# A nanobody against an XRE family transcriptional regulator

The binder covers a mostly helical surface near the N-terminus of its target, an XRE family transcriptional regulator. One helical stretch offers a glutamine, an isoleucine, a glycine and several acidic side chains. Another presents an arginine beside aromatic and aliphatic residues, and nearby loops add further charges.

Target sequence: MPYSQDIIDKIGETPKSLGNQLGRWAIYHDFSVVRIAKALGVTRQTVYNWFLGKDIFPAYRDRAEWMLKILQSSHNAEDAWRKVCKDLNLEP

Starting nanobody (VHH): DVQLQASGGGSVQAGGSLRLSCVASQNISGLVTVGWYRQVPGSQRERVALIRRGRISYAGSVEGRFTISRDNAKNSIYLQMNNLKPEDSAVYYCRAFSLDQYWGQGTQVTVSS

The predicted pose of the binder on its target:
């Protein structure tokens, strides 16, 4: 259970943005913030702030869109992580 | 896009029971989270009971007295409320979500001593 119900409720009450949609799809798959932070090279707190509507700095927008597309095209968290690891040449 | 219709509220004496029902306009088998929230005027909505990916949780104040269930074949979510107390009086809302959030209109529960 990578997400508490409190954070799930807050994300669901936040207006849609790129970062908020990333959070909604992460929750949908139970895809952890730790994996997102690792893949994007940012802190977990940065990822949570994006989920709650903070603007994504331009330097990270393409990475966030890439991650969102992977989550949207995946069957589950492990499928998504496999795709992330393939694209980034990371060990699964 | 998904519409939720809640029913089953009413007035009951303390110690009594009520069963709330929530019917969805579409198939709910793919919904990751379904649940019940309640609100007393002037307060924030409070989580009462949830089913998330098959795991059930309750607010501490209702555990042992309330039972949430879902029937995917009937597109329905239920809240069985036993041994009701005056502090259970509130408007009860059903909720469902996966990517988008859906709320039902509230159903009033009033418990008199």
């Amino acid at each position: 259970m990578p997400y508490s119900q409190d954070i799930i409720d807050k994300i669901g009450e936040t207006p849609k943005s790129l970062g908020n949609q990333l959070g909604r799809w992460a929750i949908y798959h139970d895809f952890s913030v730790v994996r997102i932070a690792k893949a994007l090279g940012v802190t977990r707190q940065t990822v949570y702030n994006w989920f709650l509507g903070k603007d994504i700095f331009p330097a990270y927008r393409d990475r966030a869109e890439w991650m969102l597309k992977i989550l949207q095209s995946s069957h589950n968290a492990e499928d998504a992580w496999r795709k992330v690891c393939k694209d980034l040449n990371l060990e699964p | 896009d998904v519409q939720l219709q809640a029913s089953g509220g009413g007035s009951v004496q303390a110690g009594g029971s009520l069963r709330l029902s929530c019917v969805a306009s579409q198939n709910i088998s793919g919904l990751v989270t379904v649940g019940w929230y309640r609100q007393v005027p002037g307060s924030q909505r409070e989580r009462v009971a949830l089913i998330r990916r098959g795991r059930i949780s309750y607010a501490g104040s209702v555990e042992g007295r309330f039972t949430i269930s879902r029937d995917n074949a009937k597109n329905s979510i239920y809240l069985q409320m036993n041994n009701l107390k005056p502090e259970d009086s509130a408007v009860y809302y059903c909720r469902a979500f996966s990517l988008d959030q859906y709320w039902g209109q509230g159903t009033q529960v009033t418990v008199s001593s």

Residues are numbered sequentially along each chain, without an antibody numbering scheme. All structures and outcomes here are computed by a structure prediction model rather than measured, and real binding may differ.

At the start, the binder's Y37, R47 and R95 engage target D9, while binder R52 and R53 pair with target D30. In the binder's CDR3 loop, F97 rests against target I8, and L99 against target W25 and Y28. Each step makes substitutions in the parent, the best design so far, and is compared with it.

## Step 1: R95F/S98I/Q101T

R95F/S98I/Q101T is predicted to bind worse than the parent and is dropped. In the parent's CDR3, R95 forms a salt bridge with target D9, S98 grazes target R24 and Y28, and Q101 hydrogen-bonds to the backbone of target G12. The model cannot place the variant reliably. Losing the charge pair may matter, but no single substitution can be blamed.

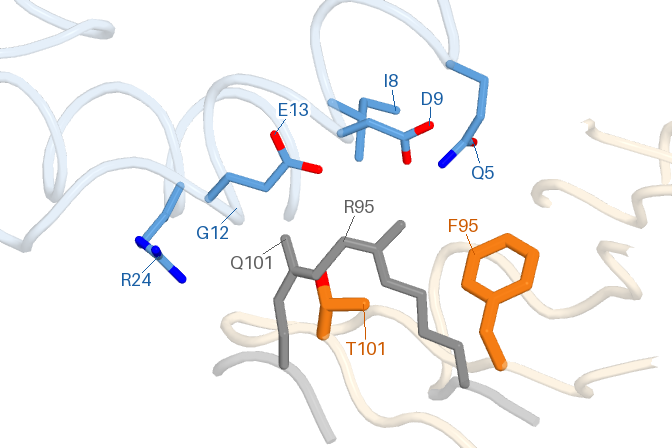
Q101T and R95F near target D9, G12 and E13, with old side chains in gray, new ones in orange and target residues in blue. Each close-up shows one of several predicted models, with close polar atoms joined by dashes; some don't hold up in repeat predictions, and the text doesn't count them.

## Step 2: V32F/R55M/D100Y

The calculation disfavors V32F/R55M/D100Y, so the parent stays. Binder V32 originally touches target Y28, binder R55 touches target M1, and binder D100 pairs with target K16. The variant's position is too uncertain to give new contacts. Added aromatic bulk and the missing negative charge are both possible causes.

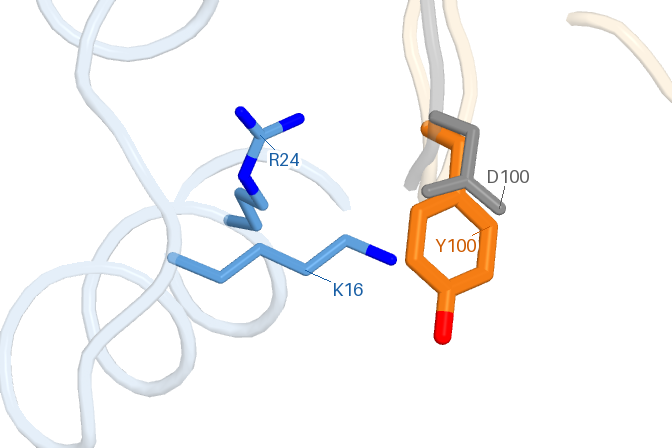
D100Y beside target K16 and R24.

## Step 3: T33H/L50Y/R55P

T33H/L50Y/R55P comes out about level and is not kept. Binder H33 adds a hydrogen bond to target Q5, while Y50 and P55 preserve contact with target Q5 and M1, respectively. Binder R52 moves its hydrogen bond from the backbone of target I27 to that of Y3. An added hydrogen bond need not bring a net gain, since polar groups give up water to form it.

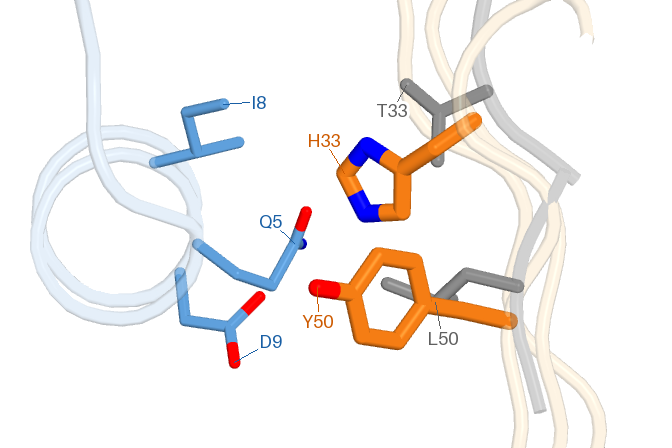
T33H and L50Y with target Q5, I8 and D9.

## Step 4: L50F

L50F is predicted to bind better and becomes the parent. Both side chains at this CDR2 position lie against target Q5, though a flat ring may cover the glutamine better. Elsewhere, binder R95 settles against target D9 and binder D100 gains a salt bridge to target R24, so part of the benefit may be indirect.

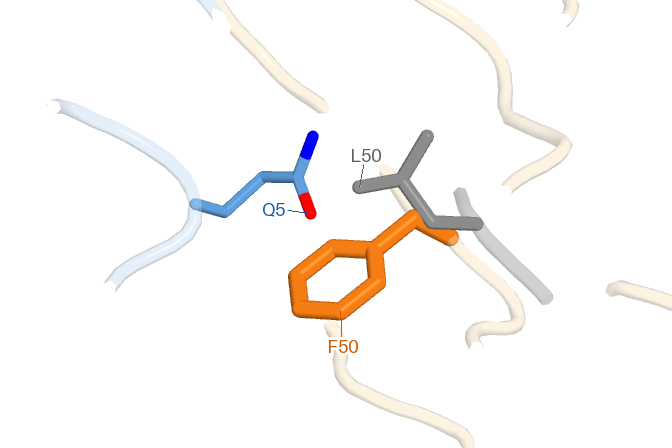
L50F next to target Q5.

## Step 5: Q101A

Q101A comes out ahead in the prediction and is carried forward. The CDR3 glutamine lies against target G12, whereas alanine only skims G12 and E13. Binder T33 now touches and hydrogen-bonds to target Q5, and binder R52 switches from the backbone of target I27 to that of Y3. A shorter side chain may let the whole binder sit more comfortably on the helix.

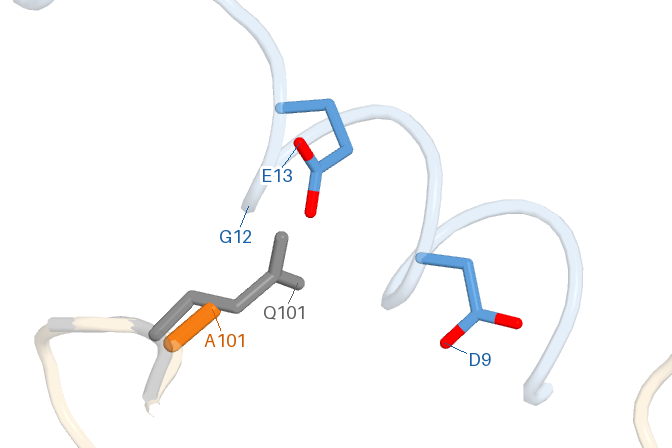
Q101A facing target D9, G12 and E13.

## Step 6: T33S

With T33S, the design is less likely to bind, by the model, and the parent stands. In CDR1, threonine both contacts target Q5 and hydrogen-bonds to it. Serine hardly reaches Q5 despite keeping the hydroxyl, and binder R52 loses its bond to target Y3. Threonine's methyl group may fill space and help orient the hydroxyl.

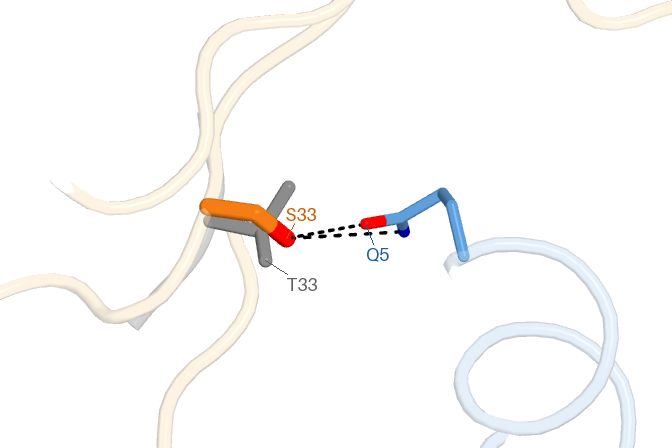
T33S beside target Q5.

## Step 7: R53K/R95Q/D100G

R53K/R95Q/D100G is expected to be a much weaker binder and is discarded. In the parent, R53 hydrogen-bonds to the backbone of target Y28, R95 pairs with target D9 and E13, and D100 pairs with target K16 and R24. No dependable arrangement emerges for the variant. Removing both CDR3 charges is a plausible cause, though their effect cannot be separated from that of R53K.

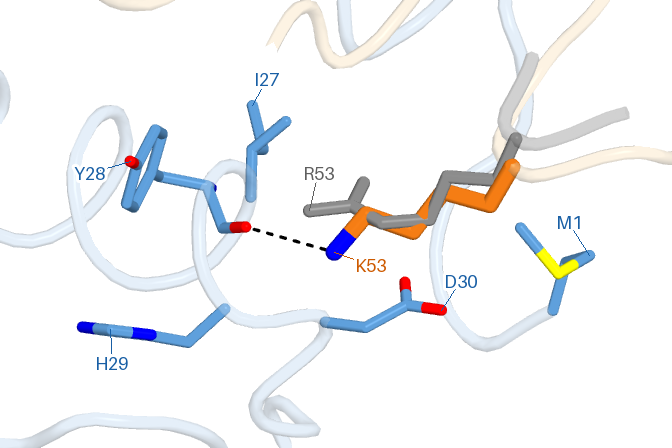
R53K near target I27, Y28, H29 and D30.

## Step 8: F97Y

The calculation strongly disfavors F97Y, and phenylalanine stays. This CDR3 ring sits on a nonpolar patch made by target I8, G12 and I27. With tyrosine, the model finds no convincing way to dock the binder. The added hydroxyl may crowd the site or be buried without a partner.

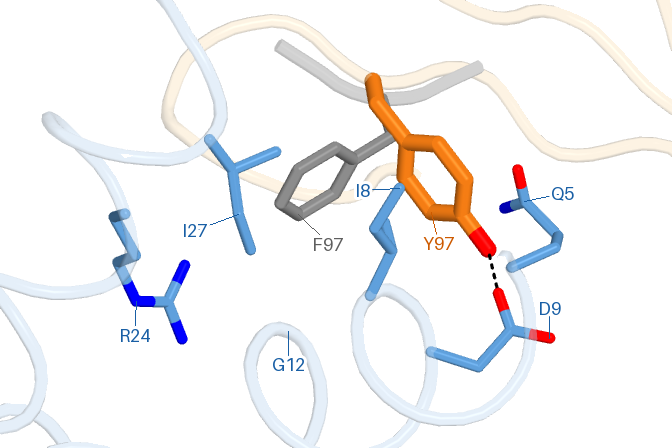
F97Y among target I8, G12, R24 and I27.

## Step 9: F50L

F50L falls far behind in the prediction and is not kept. It removes the ring that contacts target Q5, and the binder's placement becomes uncertain. Leucine touches Q5 in the starting design, which differs from this variant only at binder position 101. The value of a residue at position 50 therefore seems to depend on the rest of the sequence.

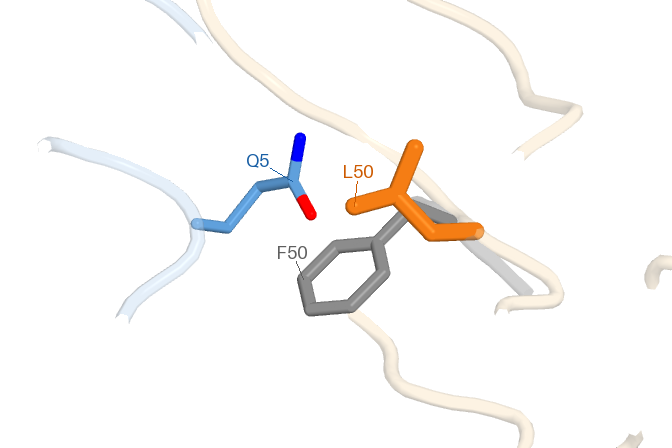
F50L alongside target Q5.

## Step 10: R52I/R55T/R95L

R52I/R55T/R95L is predicted to bind about as well as the parent, which is retained. Binder position 52 exchanges its contacts with target M1, Y3, I8 and D30 for contact with Q5. Binder T55 leaves target M1, and L95 brushes target Q5 instead of pairing with D9 and E13. New packing of binder R47 on target D6 and binder R53 on target D30 may compensate, or the lost salt bridges may be worth little.

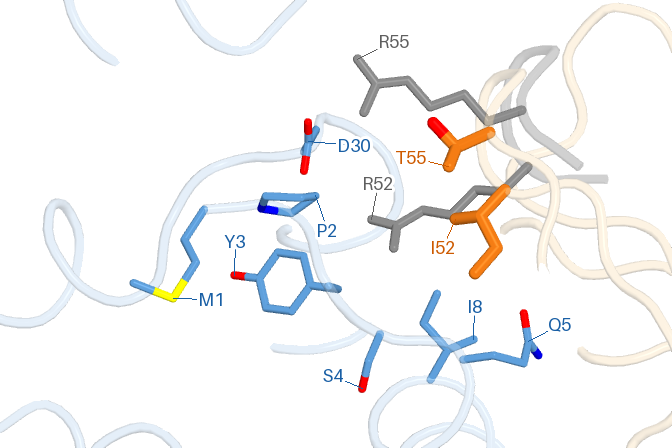
R52I and R55T with target M1, Y3, Q5, I8 and D30.

## Step 11: S98A

S98A gives a weaker expected binder and is dropped. In CDR3, alanine makes fuller contact with target Y28 than serine does. However, binder T33 parts from target Q5, and binder R52 loses its bond to target Y3. The local gain appears to be outweighed at the other end of the interface.

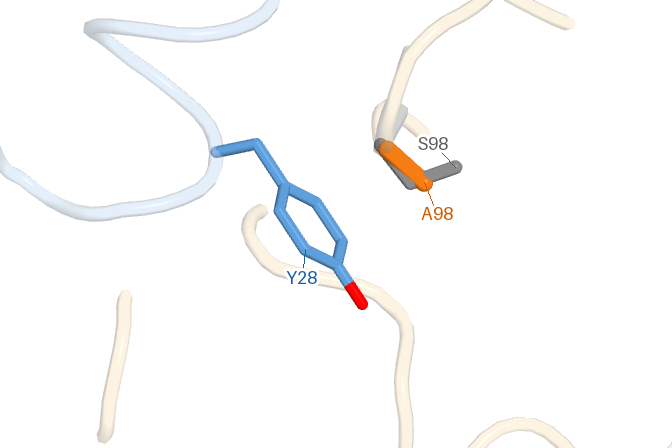
S98A next to target Y28.

## Step 12: F97W

By the model, F97W is far less likely to bind, so the parent stays. Tryptophan keeps the contacts with target I8, G12 and I27 and also reaches R24, but binder T33 loses target Q5 and binder R52 loses its bond to target Y3. Together with F97Y, this suggests a site that fits phenylalanine with little room to spare.

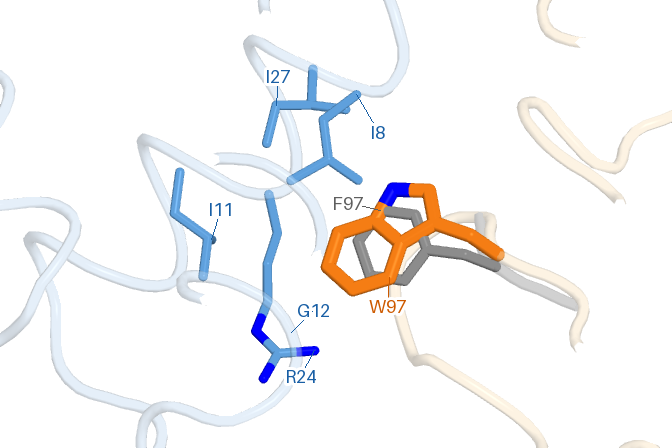
F97W among target I8, I11, G12, R24 and I27.

## Step 13: F50G

F50G is predicted to bind worse and is set aside. Glycine gives up the ring's contact with target Q5, and the binder also loses polar links to target Y3, Q5 and D6. The ring may help support its neighbors. Size alone cannot be the rule, because leucine fares worse than glycine in this same parent.

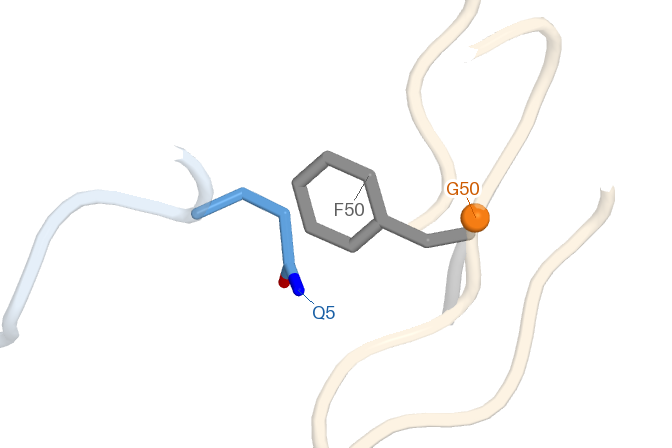
F50G near target Q5.

## Step 14: V34I

The calculation favors V34I, which joins the parent. Neither residue at this CDR1 position has a lasting contact with the target. Binder T33 even loses its hydrogen bond to target Q5, and binder F97 its contact with target I27. The contacts do not explain the gain, though better packing within the nanobody is one possibility.

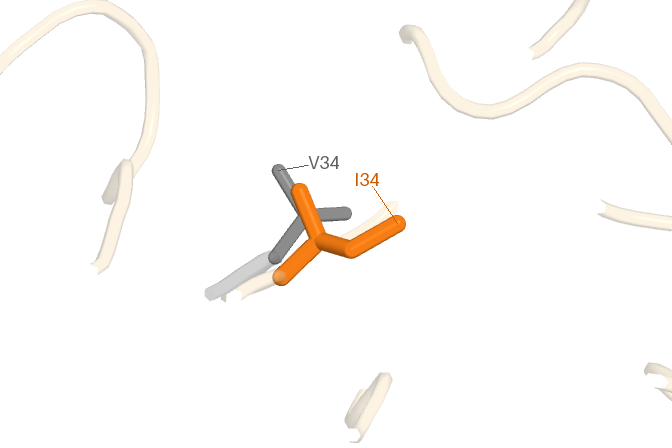
V34I, with no target residue close enough to be drawn.

## Step 15: V32T

V32T comes out far behind in the prediction, and valine is kept. The two similarly shaped side chains both contact target Y28 from CDR1, but threonine puts a hydroxyl where a methyl was. Polarity may be costly beside that aromatic ring. Contacts also shift elsewhere, with binder T33 leaving target Q5 and binder L99 no longer packing against target R24.

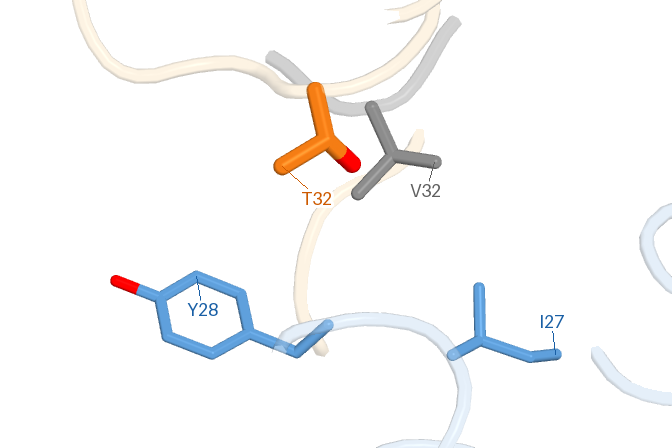
V32T beside target I27 and Y28.

## Step 16: L99F

L99F is predicted to bind much worse and is discarded. This CDR3 position keeps its backbone hydrogen bond to target R24 and its contacts with target W25 and Y28, but phenylalanine lacks leucine's packing against R24. That small difference hardly accounts for so large a drop. A rigid ring may fit here less well than a branched chain.

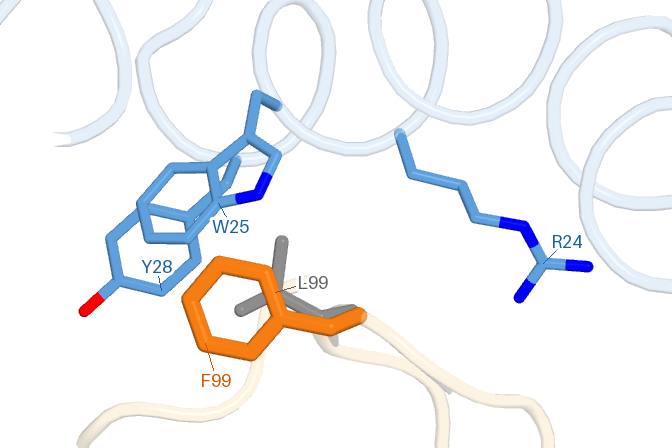
L99F with target R24, W25 and Y28.

## Step 17: R52F

R52F is heavily disfavored by the calculation, leaving the parent unchanged. The CDR2 arginine touches target M1 and I8, hydrogen-bonds to the Y3 backbone and pairs with D30. Phenylalanine keeps only I8, and binder R95 and W103 lose their bonds to target E13. Because isoleucine is tolerated in the combination of step 10, the ring's shape may matter as much as the lost charge.

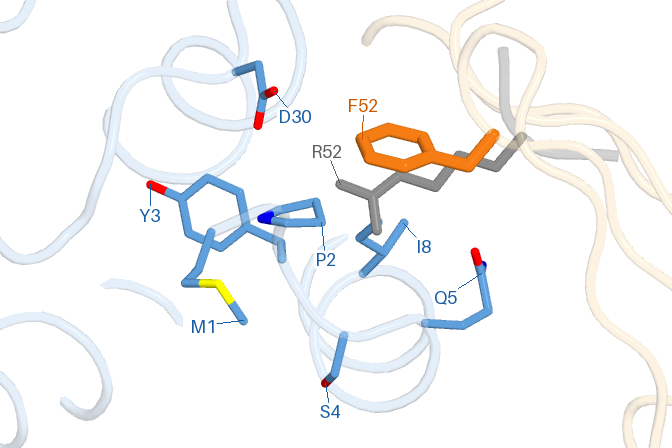
R52F near target M1, Y3, I8 and D30.

## Step 18: L31F/F50L/A101T

L31F/F50L/A101T is expected to be a stronger binder and becomes the parent. Binder T101 hydrogen-bonds to the backbone of target G12, which alanine only grazes. Binder position 31 has no consistent target contact before or after, and L50 keeps the contact with target Q5. Binder R53 gains a bond to the backbone of target I27, while salt bridges to target D30 and R24 disappear.

The threonine's bond is an appealing explanation, but no variant isolates it. F50L, strongly disfavored in step 9, is accommodated in this new setting.

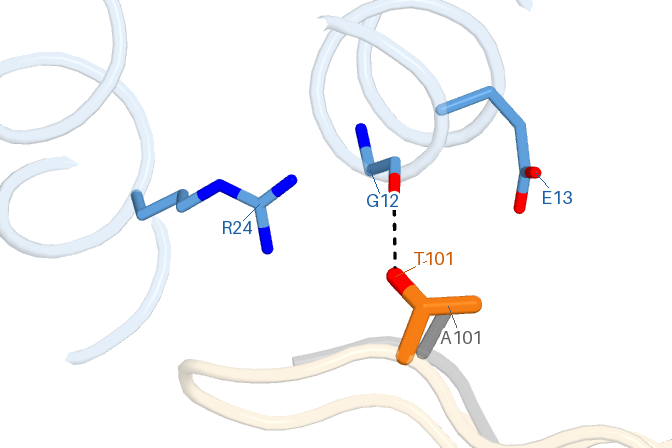
A101T facing target G12, E13 and R24.

## Step 19: T101H

T101H makes binding much less likely, by the model, and is not kept. Histidine touches target G12 but lacks threonine's hydrogen bond to its backbone. Binder R47 loses its salt bridges to target D6 and D9, although binder R52 and R53 gain ones to target D30. The bulkier residue may tilt the binder away from the acidic helix.

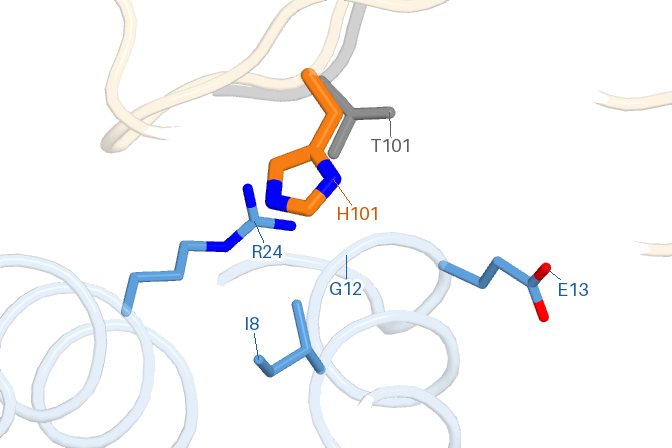
T101H with target I8, G12, E13 and R24.

## The resulting design

The best design is that of step 18, which is predicted to bind far better than the starting nanobody and has a confidently modelled interface. Its net substitutions are L31F/V34I/Q101T, since position 50 has returned to leucine.

Final sequence: DVQLQASGGGSVQAGGSLRLSCVASQNISGFVTIGWYRQVPGSQRERVALIRRGRISYAGSVEGRFTISRDNAKNSIYLQMNNLKPEDSAVYYCRAFSLDTYWGQGTQVTVSS

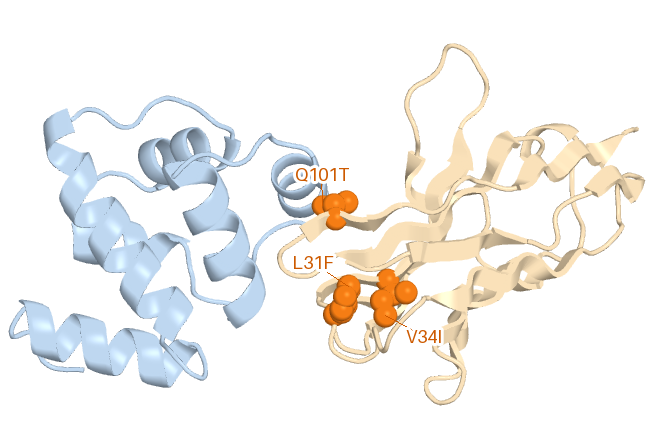
The whole final complex, with the target in pale blue, the binder in pale orange and side chains that differ from the start as orange spheres.

## What this target wants from a binder

The predictions favor closely fitted nonpolar side chains: binder F97 over target I8 and G12, binder L99 against target R24, W25 and Y28, and binder V32 beside target I27 or Y28. Larger rings at 97, phenylalanine at 99 and threonine at 32 are each strongly disfavored.

Around these, the favored designs keep polar partners for the target's charges. Binder Y37, R47, R95 and W103 meet the target's acidic D6, D9 and E13, and binder D100 meets target K16. Binder R52 and R53 hydrogen-bond to the target backbone. Some of these arginines can be replaced together with little predicted change, but phenylalanine at 52 is best avoided.

At binder position 101, facing target G12, the predictions favor small residues such as alanine or threonine over glutamine or histidine. Near target Q5, they prefer threonine to serine at binder position 33, and phenylalanine or leucine at 50, depending on the surrounding sequence. They also favor isoleucine at binder position 34, away from the contact surface. Throughout, the fit of the whole interface appears to matter more than any one added contact.